Reworking a minibinder against ClpS

The starting design is an 86-residue helical minibinder that sits against ClpS, an adapter protein of the Clp protease, here from Actinomycetes.

Target sequence: MGDTHATGGSTALASQAAASRAAAENPKWQVVVWDDPVNLMNYVEYVFRKHFGYTQDHSRTLMLRVHHEGKAVVATRSKERAEADVQALHGYGLQATMRPEARG

Starting design: MSEEERLFRRMAALFDEIAERHGLTPDVSKAELIRIIKSYDEYQEIWRALQERRGRVEGRFYDSFRRRILEYLAERYPRYLDFELR

The binder's second, third and fourth helices gather around the target's loop from D35 to L40, while its tail reaches the target's N42. All structures and binding outcomes here come from computation, not measurement. Each step makes two swaps in the running best, initially the starting design, and is compared with it. Residues belong to the binder unless marked as the target's.

The first step makes K30S and W47R. K30 rests on the target's Y43, while W47 covers the target's W34, D36 and Q95 and hydrogen-bonds to its D35 backbone. This sequence is predicted to bind far more loosely. No reliable pose emerges, perhaps because arginine cannot replace tryptophan's broad, flat face.

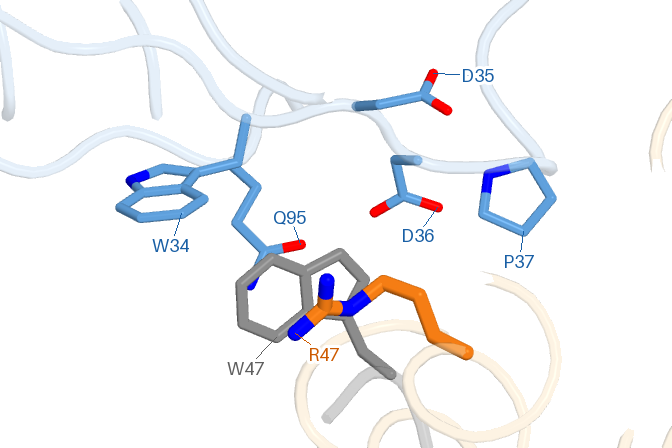
W47R near the target's W34, D35, D36 and Q95, with the old side chain gray, the new one orange and target residues blue. These views use one predicted model apiece and draw its polar contacts as dashes; the discussion ignores those that don't recur across predictions.

Next come M11I and R54H. M11 touches the target's P37; R54 forms a salt bridge with the target's D35, hydrogen-bonds to its H67 backbone and lies on its G70. With these swaps, predicted binding is severely compromised. The binder cannot be placed with confidence. Histidine is shorter than arginine and mostly neutral, so it may forfeit the salt bridge.

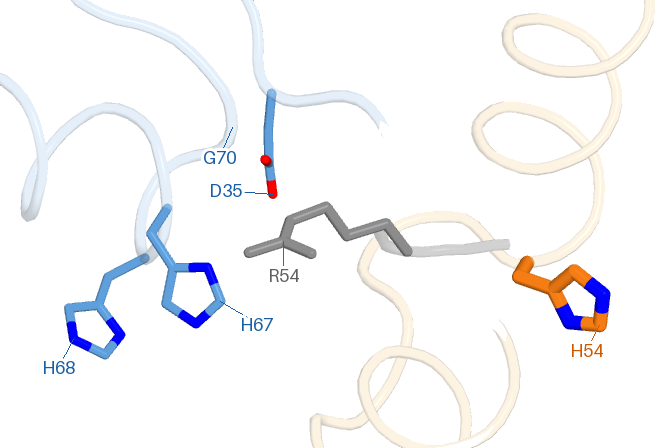
R54H, laid onto the earlier pose, near the target's D35, H67 and G70.

R54F revisits that salt bridge, together with L85I, where leucine grazes the target's N42. My read is a large loss in predicted affinity. Again the pose is uncertain. Phenylalanine offers neither charge nor a side-chain hydrogen bond, a plausible problem beside an aspartate.

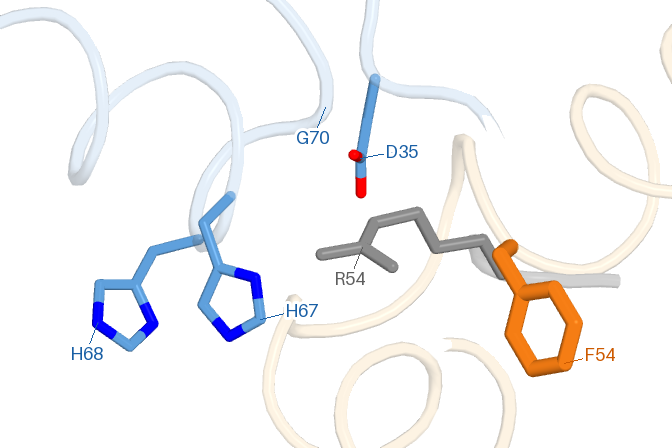
R54F near the target's D35, H67 and G70.

L70H and E84F follow. L70 packs against the target's V38 and L40; E84 touches the target's L40 and bonds through its backbone to the target's N42. The resulting sequence is expected to bind more loosely. H70 keeps the target's L40 and hydrogen-bonds to its P37 backbone, but F84 finds no steady partner and M11 leaves the target's P37. Losing the tail's attachment may outweigh the new bond.

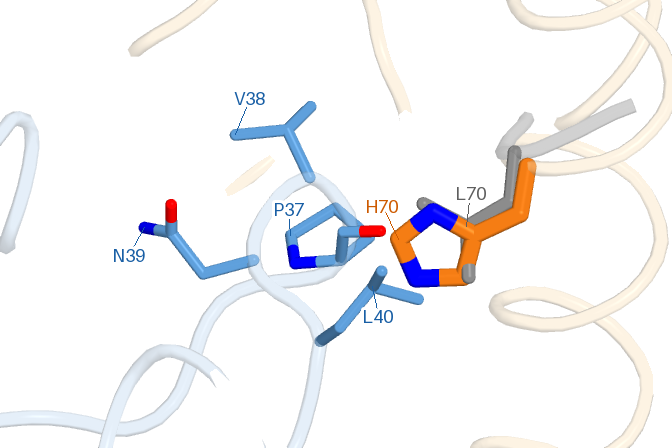
L70H beside the target's P37, V38 and L40.

D63S and L81N alter residues that only brush the target's H67 and L40, respectively. With both made, modelled binding is compromised. Neither replacement holds a steady contact, although F83 now meets the target's N42. Such small contact changes do not explain the decline.

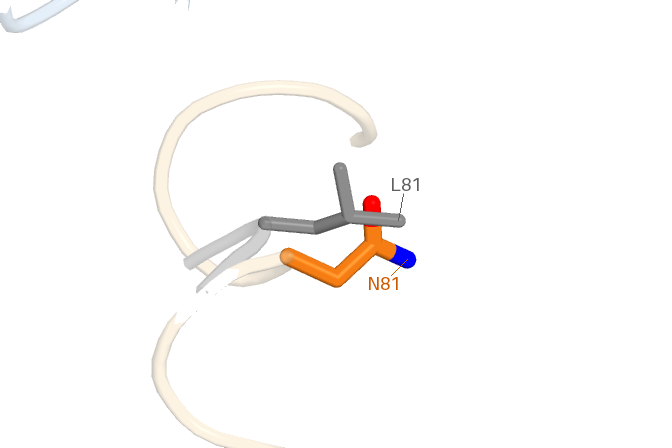
L81N, with the old binder laid onto the new pose and no target residue close enough to draw.

In R35I and L70F, the arginine lies against the target's G91 and the leucine against its V38 and L40. Here I expect a large loss in affinity. No trustworthy pose forms. The phenyl ring might crowd the target loop, or branched isoleucine might fit poorly where flexible arginine lay.

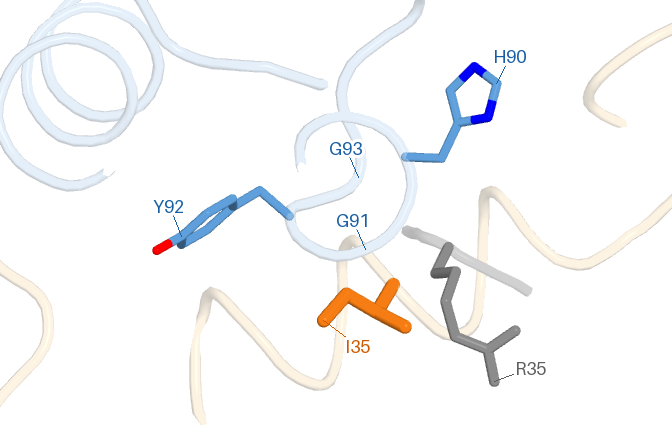
R35I near the target's H90, G91, Y92 and G93.

R54K changes the partner of the target's D35 again, while Y80A removes a tyrosine that hydrogen-bonds to the target's V38 backbone. This sequence binds far more loosely in the prediction, with no dependable pose. Lysine keeps the charge but may not bridge several partners as arginine does. Losing the tyrosine ring could matter just as much.

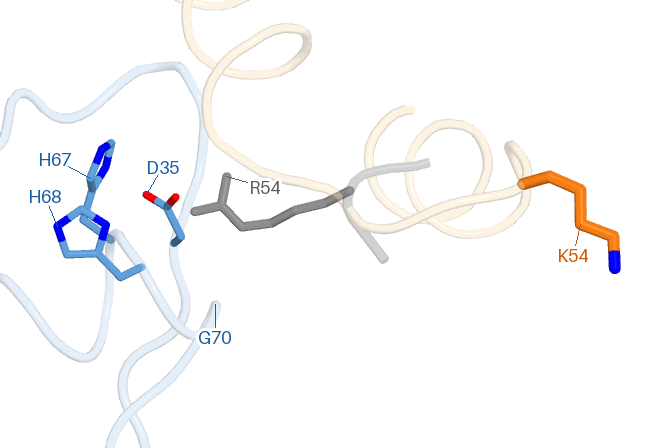
R54K, laid onto the earlier pose, near the target's D35, H67 and G70.

R66M is paired with Y80M. R66 packs on the target's P37 and hydrogen-bonds to its N39 backbone, close to the bond from Y80. These swaps would probably compromise binding badly. The model finds no convincing placement, possibly because two hydrogen-bond donors to the same loop disappear together.

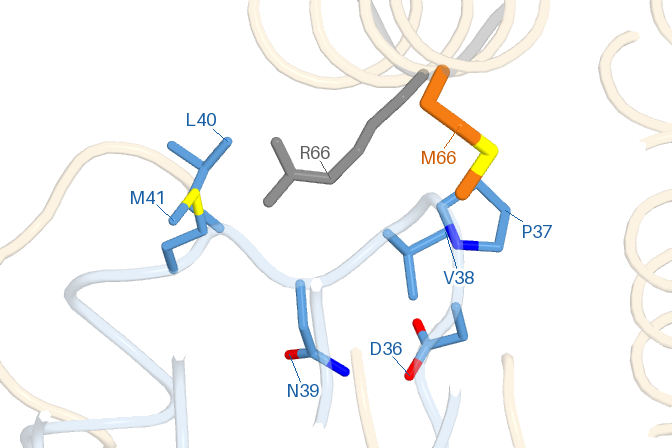
R66M, laid onto the earlier pose, near the target's P37, V38 and N39.

Y43L and Y80L replace two tyrosines. The binder's Y43 hydrogen-bonds to the target's D36 and touches its V38, whose backbone Y80 holds. My read is a steep fall in predicted affinity. The pose is unresolved, and leucine may be too short and nonpolar to fill these roles.

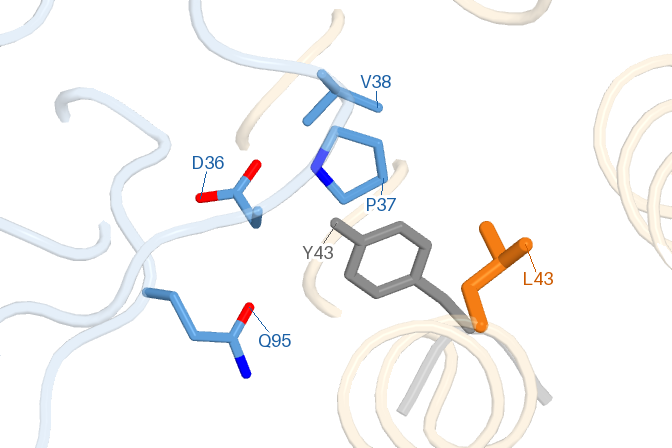
Y43L, laid onto the earlier pose, near the target's D36 and V38.

Y43N changes that partner of the target's D36 again, alongside E84M, where glutamate meets the target's L40 and N42. The sequence is computed to bind much more loosely and has no credible pose. Asparagine can donate hydrogen bonds, but probably lacks tyrosine's reach and packing surface.

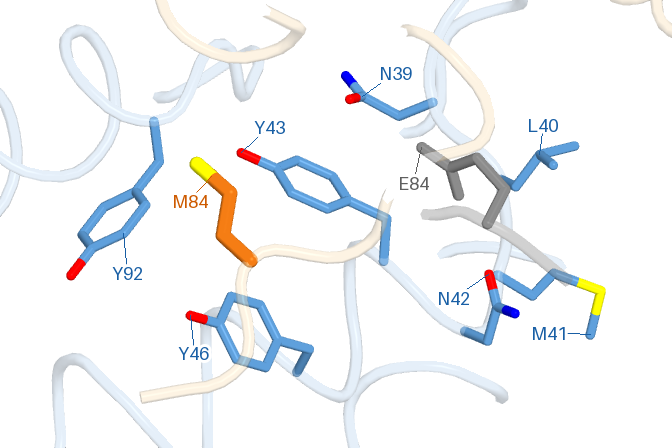
E84M, laid onto the earlier pose, near the target's L40, N42 and Y46.

W47Y and L73Y come next, at the tryptophan spanning the target's W34, D36 and Q95 and the leucine touching its V38. With these, predicted binding suffers heavily. No firm placement results. An aromatic ring alone may not substitute for tryptophan, or tyrosine may be too bulky at 73.

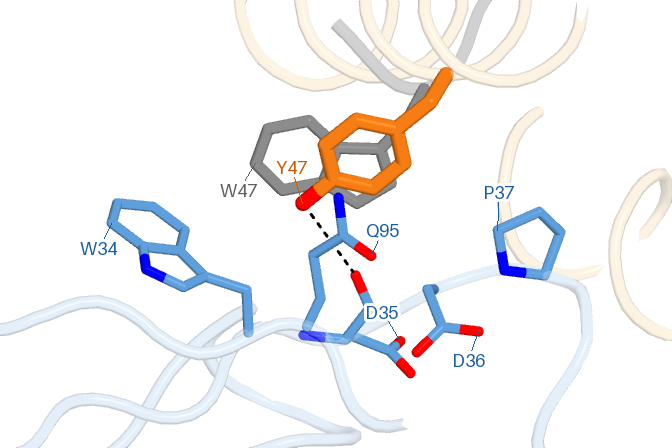
W47Y near the target's W34, D35, D36 and Q95.

I34L and D63E are conservative swaps. I34 packs on the target's V38 and G93, and D63 skims its H67. My read is a probable gain in affinity. L34 keeps both contacts and adds the target's Y43, F83 meets the target's N42, and E63 remains marginal. Leucine branches farther from the backbone than isoleucine, which may fill this hydrophobic patch better. Both swaps enter the running best.

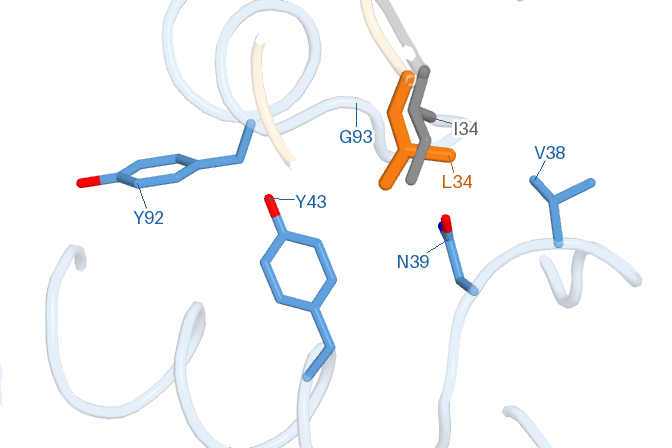
I34L beside the target's V38, Y43 and G93.

D16E changes a residue with no steady target contact, and L70N replaces the leucine on the target's V38 and L40. This sequence is predicted to bind more tightly. E16 stays clear, while N70 keeps the target's L40 and hydrogen-bonds to its P37 backbone. I69 picks up the target's V38 as L73 leaves it, L34 loses the target's Y43, and R66 loses its backbone bond. H70 made the same contacts as N70, so the new bond alone is an unlikely explanation; smaller size or the different accompanying swap may matter. Both are carried forward.

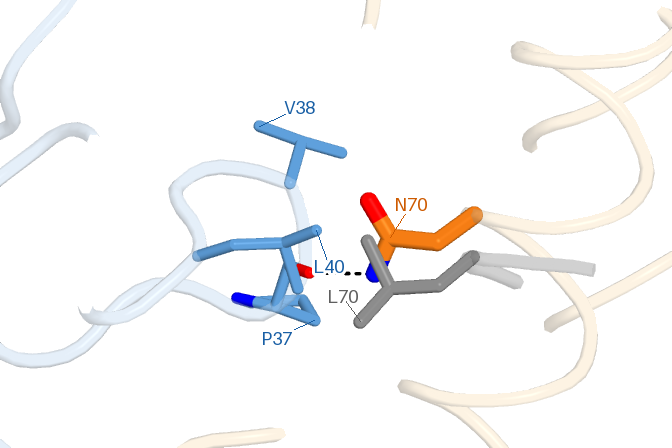
L70N beside the target's P37, V38 and L40.

Q51M is tried with Y80M. Q51 now only brushes the target's W34, D35 and G70, while Y80 still bonds to its V38 backbone. With these swaps, binding would probably be compromised. M51 packs on the target's D35, but M80 makes only glancing contact. L34 and K38 gain contacts, while I69 and F83 lose some. The missing ring at 80, or a nonpolar group against aspartate, could be responsible.

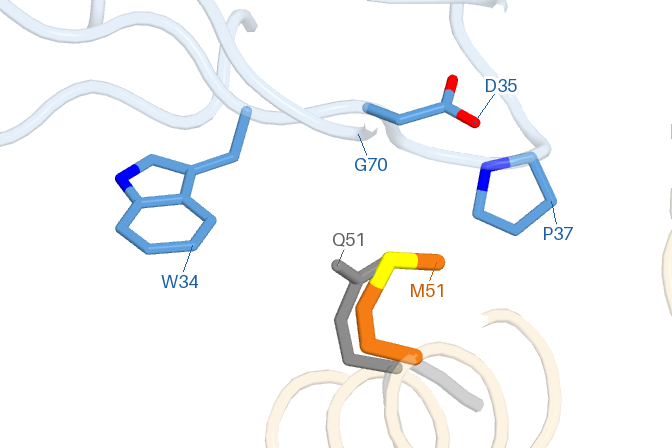
Q51M near the target's W34, D35 and G70.

Q44Y and E63F replace a glutamine that hydrogen-bonds to the target's Q95 and a glutamate grazing its H67. I expect a large loss in affinity. Each ring packs on the old partner, and Y62, R66 and L73 gain contacts, yet the bond from 44 is gone and R54 leaves the target's G70. Extra packing seems a poor trade for a matched polar pair.

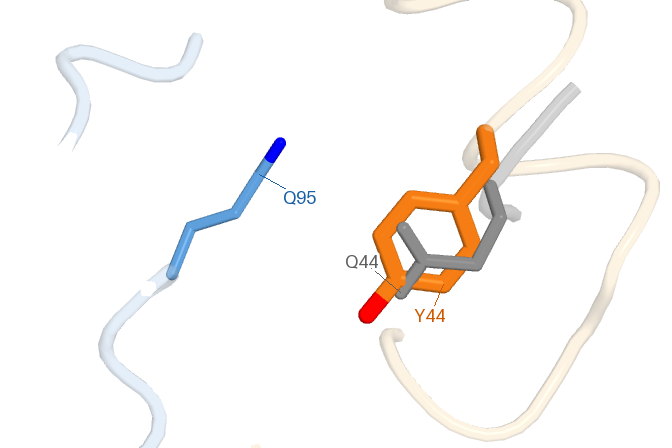
Q44Y beside the target's Q95.

K38M and Y80F follow. K38 forms a salt bridge with the target's D36 and both touches and hydrogen-bonds to its G93; Y80 holds the target's V38 backbone. The sequence binds with about the same tightness in the prediction. M38 spreads across the target's H90, G93, L94 and Q95, while F80 only skims its V38. New packing may offset the lost polar bonds, and keeping a ring at 80 may soften that swap. Neither is kept.

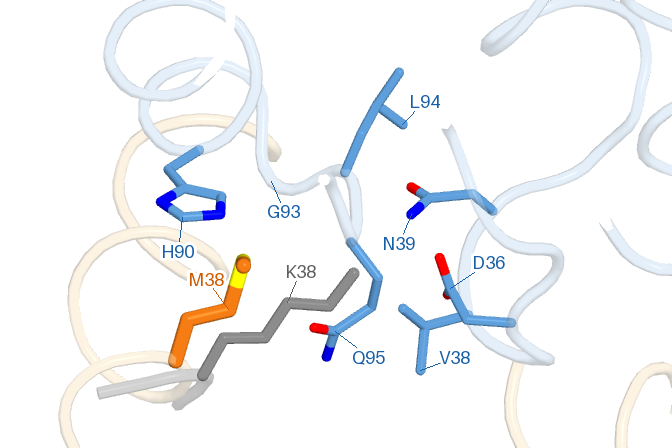
K38M near the target's D36, H90, G93, L94 and Q95.

Q44R changes the partner of the target's Q95, and F83L replaces a ring now lying across the target's N42, Y43 and Y46. Together they would probably compromise binding severely. R44 has no steady contact and L83 loses the target's Y46, although L73 regains its V38. Both swaps at 44 give up the hydrogen bond, suggesting it matters, but lost aromatic packing could also contribute.

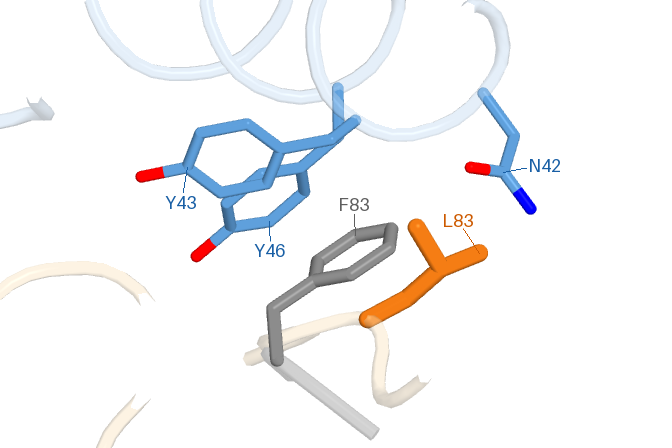
F83L beside the target's N42, Y43 and Y46.

F15I and Y62R replace two rings. F15 packs on the target's V38; Y62 packs on its D35 and hydrogen-bonds to its D36 backbone. My read is a sharp drop in predicted affinity. I15 loses contact and R62 hardly reaches the target's D35. W47 and R54 also shed packing, despite gains at L34, K38 and E63. The rings may support the surrounding interface in a way that an added positive charge cannot.

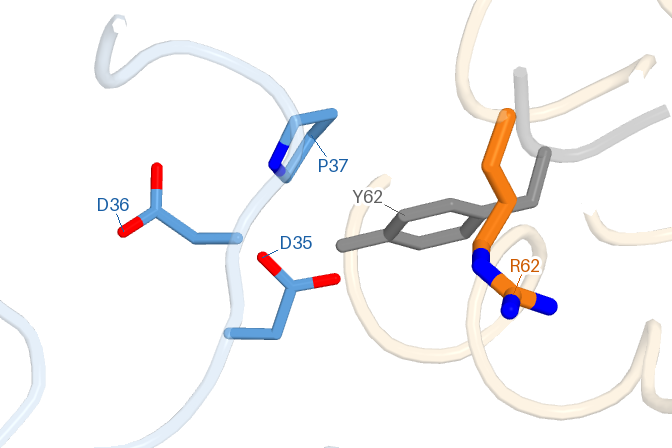
Y62R near the target's D35, D36 and P37.

K30P and I46L are next. K30 now hydrogen-bonds to the target's V38 backbone and rests on its Y43, while I46 has no steady target contact. This sequence is expected to bind more tightly. P30 just grazes the target's Y43 and L46 stays clear. L34 regains the target's Y43, K38 bonds to its N39 and the binder's Y43 packs on its D36, while L50 leaves its P37. The effect may be indirect, with proline stiffening the backbone or leucine adjusting the binder's core. Both are kept.

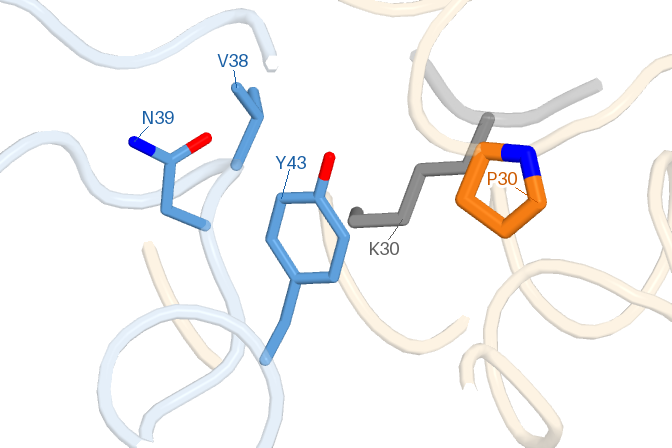
K30P near the target's V38, N39 and Y43.

The overall best carries D16E, K30P, I34L, I46L, D63E and L70N. It has a confidently modelled interface and is predicted to bind far better than the start, though no swap was tested alone.

Final design: MSEEERLFRRMAALFEEIAERHGLTPDVSPAELLRIIKSYDEYQELWRALQERRGRVEGRFYESFRRRINEYLAERYPRYLDFELR

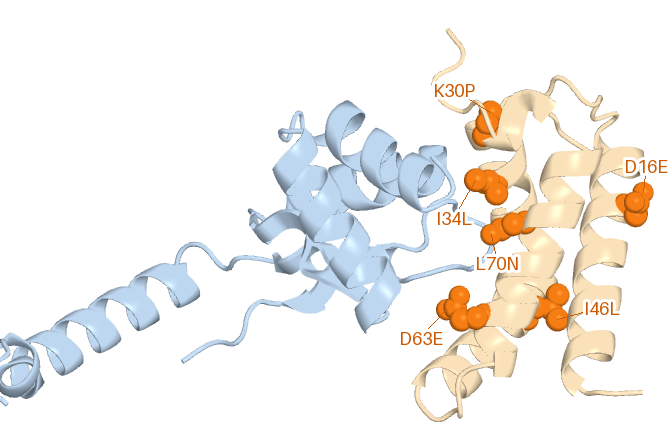
The final complex, with the target pale blue, the binder pale orange and side chains that differ from the start as orange spheres.

The predictions favor a binder that surrounds the target's D35 to L40 loop with both polar and hydrophobic partners. The target's D35 is met by R54, R66 and Y62, and its D36 by the binder's Y43 and K38, although methionine at 38 appears tolerable alongside Y80F. W47 supplies a broad aromatic face, and Q44 a hydrogen bond to the target's Q95. The target's P37 and V38 take hydrophobic packing from F15, L34, F65, I69 and L73, with a small polar residue favored nearby at 70. In the tail, rings suit 80 and 83, and E84 ends up in a salt bridge with the target's R49.

The predictions argue against replacing R54, W47, Q44 or the binder's Y43, dropping the rings at 15, 62, 80 or 83, or putting a ring at 70. They favor keeping that central network and adjusting the fit around it.